Side-chain replacements in a minibinder against an acyl-CoA ligase

The target is an exosortase A-associated, AMP-forming acyl-CoA ligase from Betaproteobacteria, possibly just one domain of it. Its binding site combines helices, loops and a short strand, with hydrophobic side chains set among many arginines.

Target sequence: MLLGRNADLISIAGKRSSLAYLDHQITAIPGVVDGAFFEPDAASPHGITRLCAFAVAPQLTGRQVLARLRQRVDPAFLPRPLFLVDALPRNSTGKLPRADLQALYESCRTTFRDASR

Starting binder, 92 residues: GDEEIEAALEWLFDPSIKDEEEAKFRFYWFYYNYLGPAGVSEEEKERILDIAAKRFKKVPKEELKKILKAAEEEGLEKGFKLFLKLLKKIKQ

Predicted complex (target, then binder):
């Protein structure tokens, strides 16, 4: 019996995909060193959350990553938001614990919210 | 394409937004990714405003131009305050 597989499958606007497939697509973009899609907790006090993504891409802008990702995935799965980050919080086995991704998501949101200071 | 921009605008103007902090985050993110200075032509900005005005019938294009101009010339905080005013008007 395989456990933990529910978080890998997603459906948006009647279209189906998986986090593994989407992760592969973003990391296949030349210039993207690492990447991951993430579904934030639906119990956010801020409203309905959307599929988001992180990318490590030292030579690209977020707009450039989005534009290239558009060529690889259905528009329904384009992340809103996508964040450029210095590194993903991979553990010693290369996995991305959900709690660490959620913390990264909140940190990135704060950075954009405070950018005008 | 237009489908991507429409989806991003629907996210930006989403009536499910419950607080100012989420509205601010979405406004700043949309600006940095679709309207910011990194190679976005004035023609592309105009096209994005046209799509927004067509999709959201209660949103006059001149209001959107004022918001964008404020964000560019007076800072994102000022643009956001005008954007927030617009969001509240649309909900009424």
């Amino acid at each position: 019996m395989l456990l933990g597989r529910n978080a890998d499958l997603i459906s948006i606007a009647g279209k189906r995909s998986s986090l593994a497939y989407l992760d592969h697509q973003i990391t296949a973009i030349p210039g993207v060193v690492d990447g991951a899609f993430f579904e934030p907790d639906a119990a956010s006090p801020h409203g309905i959350t959307r599929l988001c993504a992180f990318a490590v891409a030292p030579q690209l802008t977020g707009r450039q990553v989005l534009a290239r990702l558009r060529q690889r995935v259905d528009p329904a799965f384009l992340p809103r938001p996508l964040f450029l980050v210095d590194a993903l919080p991979r553990n010693s086995t290369g996995k991305l614990p959900r709690a660490d991704l959620q913390a990264l998501y909140e940190s990135c949101r704060t950075t954009f919210r405070d950018a005008s200071r | 394409g237009d489908e991507e921009i429409e989806a991003a605008l629907e996210w930006l103007f989403d009536p499910s937004i419950k607080d100012e902090e989420e509205a601010k985050f979405r406004f700043y993110w949309f600006y940095y990714n679709y309207l910011g200075p990194a190679g976005v032509s004035e023609e592309e900005k105009e096209r994005i405003l046209d799509i927004a005005a067509k999709r959201f019938k209660k949103v006059p294009k001149e209001e959107l131009k004022k918001i964008l101009k404020a964000a560019e010339e007076e800072g994102l905080e000022k643009g956001f305050k005008l954007f927030l005013k617009l969001l509240k008007k649309i909900k009424q």

The binder meets this site with its first helix, its second helix and the loop between them. Each step makes one or more replacements in the baseline, the best design so far. All structures, and all verdicts on whether binding rises, falls or holds, are computed rather than measured.

The first step, Phe25Trp + Asn33Tyr, is predicted to give a weaker binder than the baseline. On the binder's second helix, Phe25 nestles among target Pro81, Phe83, Arg109 and Phe112, while Asn33 only grazes target Gly62 and Arg63. The variant cannot be placed reliably. Tryptophan may be too bulky for that space, but either replacement could be responsible.

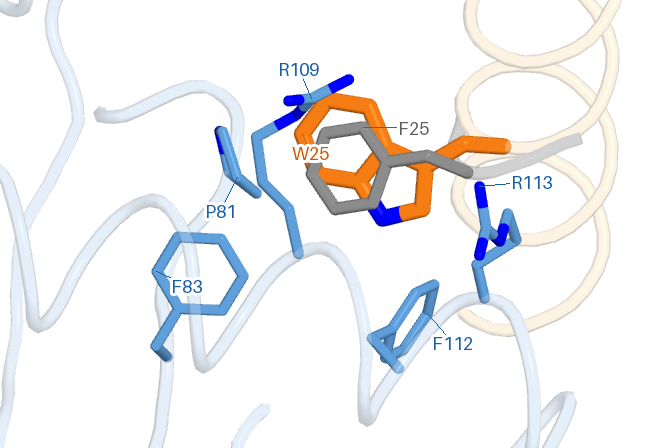
Phe25Trp among target Pro81, Phe83, Arg109 and Phe112, with the old side chain gray, the new one orange and target residues blue. Here and below, any dashes link polar atoms that lie close in one sampled model; the discussion ignores those that don't recur across predictions.

Trp29Met is predicted to be very harmful to binding. Trp29, also on the second helix, lies against target Leu66, Pro81, Leu82 and Phe112 and hydrogen-bonds to the Leu82 backbone. Methionine is hydrophobic but has neither the broad ring nor its hydrogen-bond donor, which may explain why no convincing complex emerges.

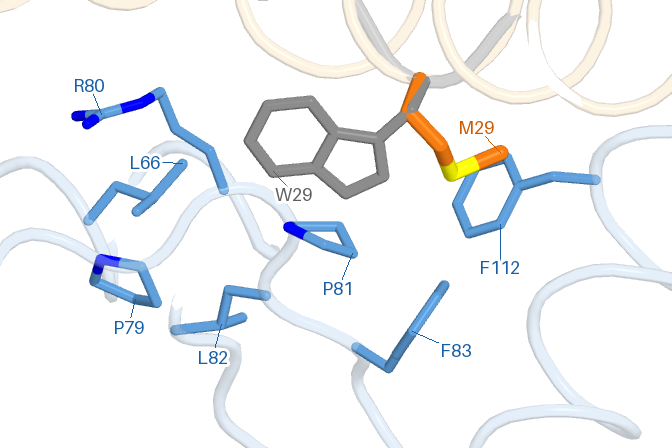
Trp29Met laid onto the earlier pose, near target Leu66, Pro81, Leu82 and Phe112.

With Trp11Gln, modelled binding is far looser than in the baseline. Trp11 on the first helix rests on target Arg50, Arg80 and Pro81. A flat aromatic face suits proline rings and long arginine side chains, and glutamine presumably cannot cover the same surface. The variant's position on the target is uncertain.

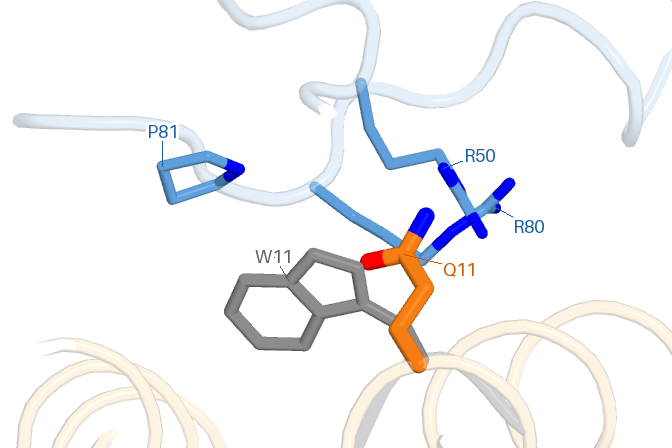
Trp11Gln laid onto the earlier pose, beside target Arg50, Arg80 and Pro81.

Tyr28Leu severely compromises predicted affinity. From the second helix, Tyr28 reaches target Phe112, Arg113, Ala115 and Ser116, where a target helix ends. Leucine, branched and wholly nonpolar, may fit this partly polar patch poorly, although there is no dependable bound structure to confirm that.

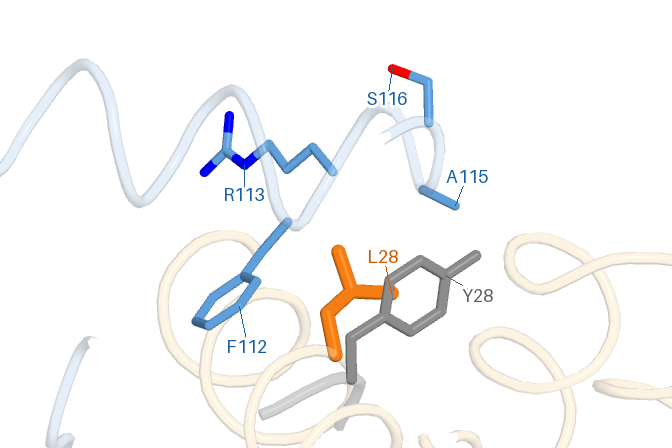
Tyr28Leu with target Phe112, Arg113, Ala115 and Ser116.

Against the baseline, Lys18Gln + Asn33Trp is computed to be the weaker binder. Lys18, in the binder's loop, touches target His46 and Gly47 and forms a backbone-to-backbone hydrogen bond with His46. Glutamine could keep that bond in principle, and a large ring at position 33 might crowd target Gly62 and Arg63. The complex is poorly defined, however, and the effects cannot be separated.

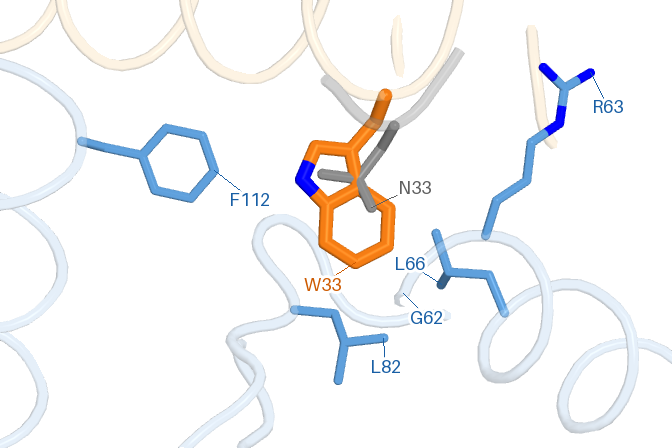
Asn33Trp near target Gly62, Arg63 and Leu66.

Tyr28Gln is expected to do great harm to binding. It removes the ring that lies along target Phe112 and its neighbors, and the variant finds no clear placement. Polarity alone is evidently not enough at this position.

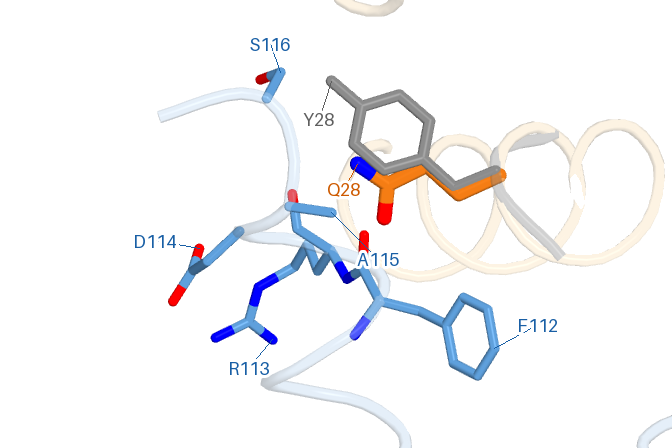
Tyr28Gln laid onto the earlier pose, along target Phe112 through Ser116.

Ile17Ser + Lys18Tyr is predicted to bind more loosely than the baseline. Binder Ile17 only brushes target His46, while Lys18 holds that target loop more closely. Changing both may disturb the shape of the binder's loop, but the new contacts are too uncertain to tell. The starting design remains the baseline.

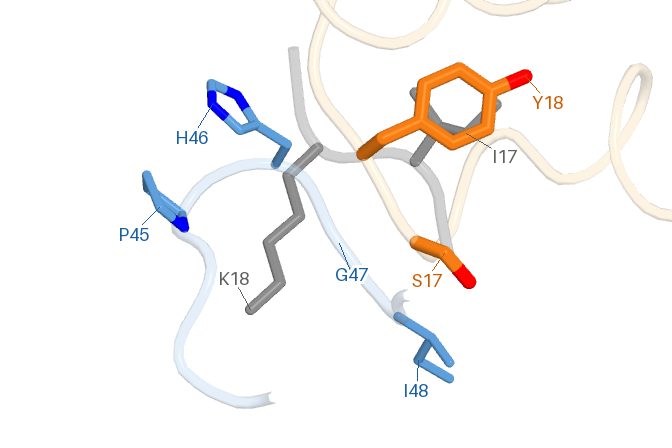
Ile17Ser + Lys18Tyr laid onto the earlier pose, beside target Pro45, His46, Gly47 and Ile48.

Tyr34Phe boosts predicted affinity and becomes the baseline. Tyr34, on the second helix, engages target Arg63 through a hydrogen bond from its own backbone. Phe34 instead packs against target Arg63 and Leu66, suggesting that the ring settles onto nonpolar surface more easily without its hydroxyl. Elsewhere, binder Glu4, Asp19 and Phe25 gain packing with target Ala67, His46 and Arg113, respectively.

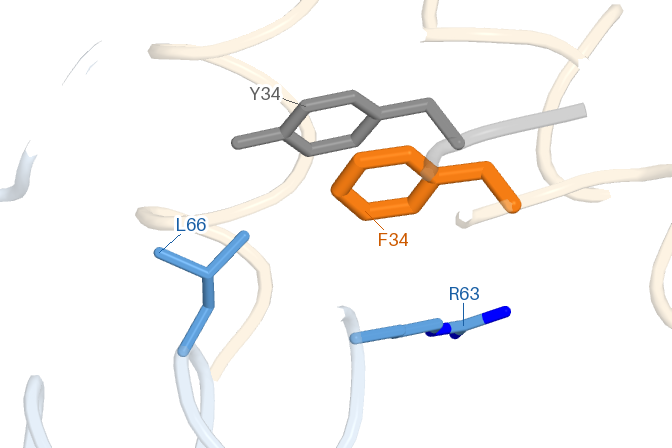
Tyr34Phe beside target Arg63 and Leu66.

Next to this new baseline, Phe34Gly is expected to be a much weaker binder. Glycine deletes the ring that covers target Arg63 and Leu66, and it also tends to destabilize helices. Either effect could explain why the variant has no trustworthy bound arrangement, and Phe34 stays.

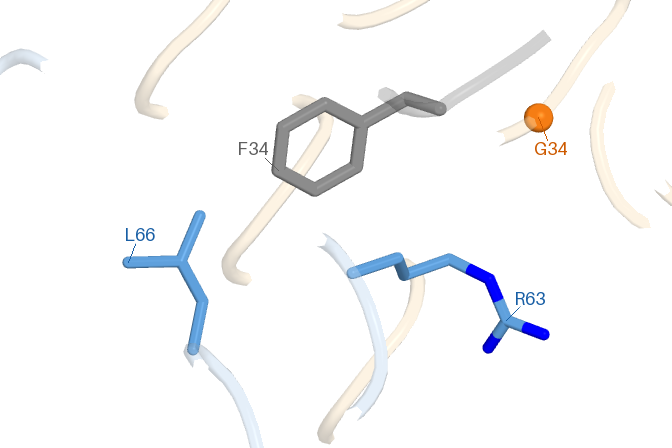
Phe34Gly beside target Arg63 and Leu66.

Tyr28Asn is predicted to be highly beneficial to binding and is carried forward. In the current baseline, Tyr28 leans only on target Phe112. Asn28 hydrogen-bonds to that residue's backbone and touches target Ala115. Binder Glu21 and Trp29 gain packing with target Arg113 and Phe83, respectively, while Ala7 loses target Arg80 and Trp11 loses target Arg50.

A short amide seems to have the reach to meet the backbone at this helix end. Leucine's side chain cannot form such a bond, and glutamine's may be too long, though both were tried before Phe34 was present.

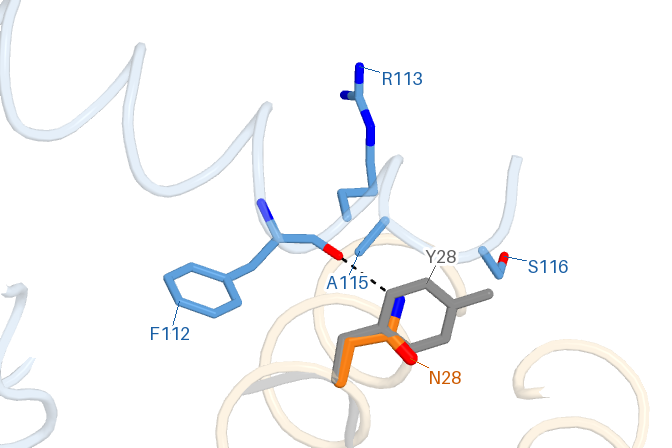
Tyr28Asn with target Phe112, Arg113, Ala115 and Ser116.

Glu4Leu + Trp11Gln leaves computed binding far looser than in the baseline. On the first helix, Glu4 lies against target Leu66 and Ala67, while Trp11 now hydrogen-bonds to the target's Arg80 backbone and covers Arg80 and Pro81. No reliable complex results. Since Trp11Gln was very damaging alone, it is the likelier cause, and the effect of Leu4 remains unknown.

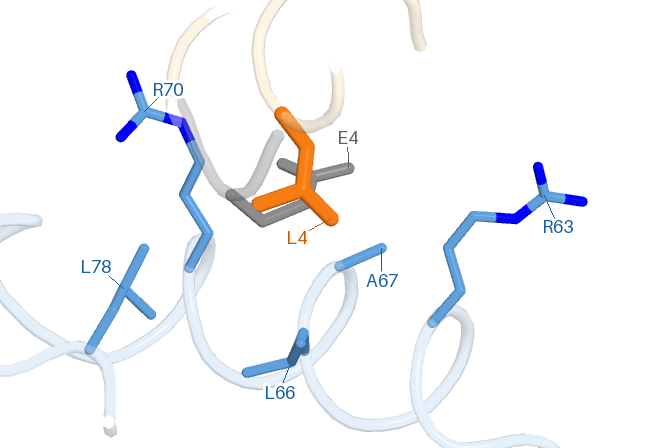
Glu4Leu near target Arg63, Leu66, Ala67 and Arg70.

Ala7Asp leaves predicted affinity about unchanged and is not kept. This first-helix position trades a nonpolar contact with target Leu78 for a salt bridge to target Arg70. Binder Glu4 and Ile5 also reach target Arg63, Glu4 through a salt bridge. However, Trp11 loses its bond to the target's Arg80 backbone, Asp14 its salt bridge to target Arg50, and Glu3 its contact with target Pro75. The gains and losses appear to cancel.

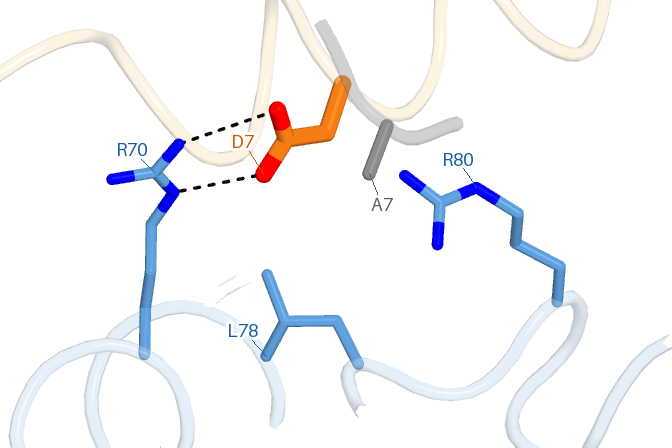
Ala7Asp among target Arg70, Leu78 and Arg80.

Compared with the baseline, Glu3Arg is modelled as the weaker binder. Glu3, early in the first helix, touches target Arg70 and Pro75 and forms a salt bridge with Arg70. Arginine keeps the packing but loses the bridge, which points to the negative charge as the useful feature.

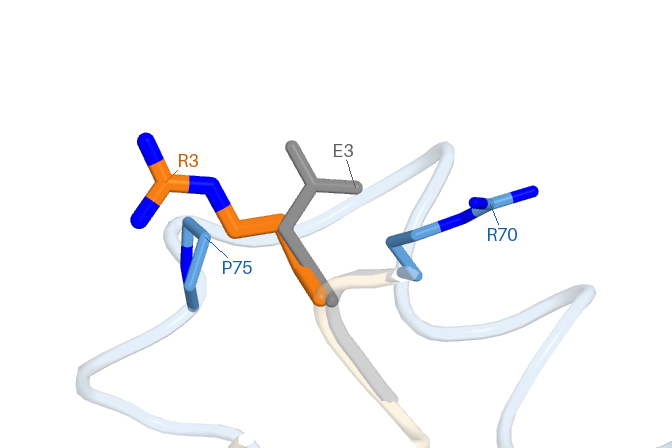
Glu3Arg beside target Arg70 and Pro75.

Arg26Lys is computed to be very harmful to binding. Arg26, on the second helix, makes only glancing contact with target Ile48, and lysine preserves its charge, yet the variant cannot be positioned with confidence. The interface contacts do not explain this result.

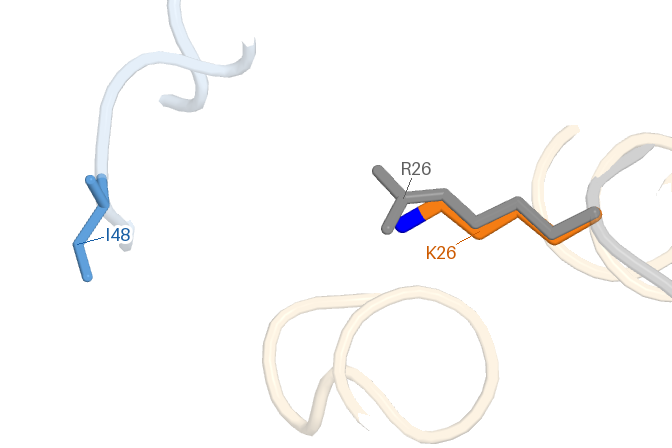
Arg26Lys near target Ile48.

Ala7Val + Lys24Arg is predicted to bind more tightly than the baseline and takes its place. Val7 keeps the contact with target Leu78 and extends to Arg80. On the second helix, Lys24 scarcely reaches target Arg113, whereas Arg24 lies along Arg113 and Arg117, despite the like charge close to Arg117. Binder Glu21 gains a salt bridge to target Arg117, perhaps offsetting that repulsion. Asn28 adds a hydrogen bond to target Ser116, and Ile5 meets target Arg63. Neither replacement can be credited alone.

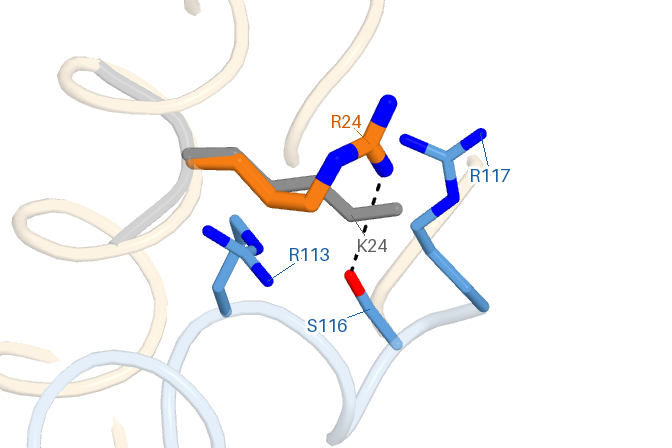
Lys24Arg with target Arg113, Ser116 and Arg117.

Trp11Phe + Asn28Tyr sharply compromises predicted affinity and is not kept. Phe11 still covers target Arg80 and Pro81 but cannot donate a hydrogen bond to the Arg80 backbone. Tyr28 touches target Phe112 and Ala115 without asparagine's bonds to Phe112 and Ser116. Binder Glu21 also loses its bridge to target Arg117, and Arg24 parts from target Arg113 and Arg117. The earlier gain from Asn28 suggests that reversing it contributes, while the share due to Phe11 is unresolved.

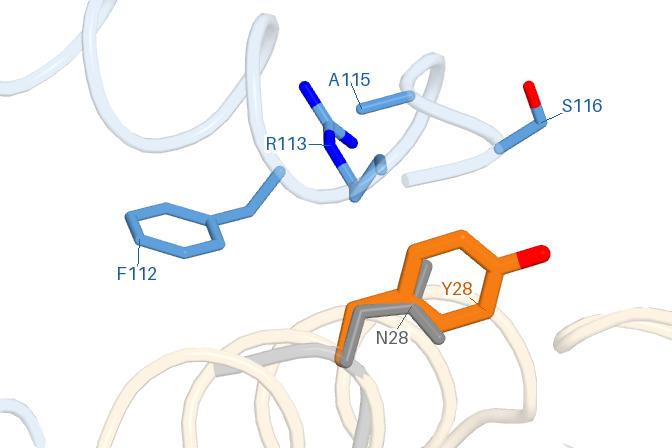
Asn28Tyr with target Phe112, Arg113, Ala115 and Ser116.

The best design overall carries Ala7Val + Lys24Arg + Tyr28Asn + Tyr34Phe. It is predicted to bind far better than the start, and its interface is modelled with confidence.

Final sequence: GDEEIEVALEWLFDPSIKDEEEARFRFNWFYYNFLGPAGVSEEEKERILDIAAKRFKKVPKEELKKILKAAEEEGLEKGFKLFLKLLKKIKQ

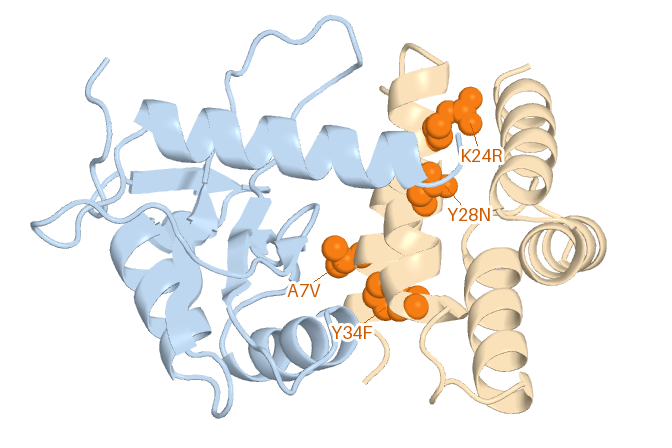
The whole final complex, with the target pale blue, the binder pale orange and the side chains that differ from the start as orange spheres.

For this target, the predictions favor an aromatic core with well-placed hydrogen bonds to the target backbone. Binder Trp11 covers target Arg80 and Pro81, while Phe25 and Trp29 share the patch around target Pro81, Phe83 and Phe112. The tryptophans also bond to the backbone. Position 34 favors phenylalanine against target Arg63 and Leu66, and position 28 favors the short amide of asparagine beside target Phe112 and Ser116. Val7 and Arg24 are favored as a pair.

Around that core, acidic side chains answer the target's arginines. Binder Glu3 pairs with target Arg70, Asp14 with Arg50, Glu21 with Arg113 and Arg117, Glu22 with Arg109, and Glu44 with Arg63, though only Glu3 was tested directly. An added salt bridge, as with Asp7, may bring no net gain when other contacts give way.

The predictions argue against removing the rings at binder positions 11, 29 and 34, placing leucine, glutamine or tyrosine at 28, reversing the charge at 3, or exchanging Arg26 for lysine. Trp25, large aromatics at 33 and changes at loop positions 17 and 18 also merit caution, although they were tried only in combinations.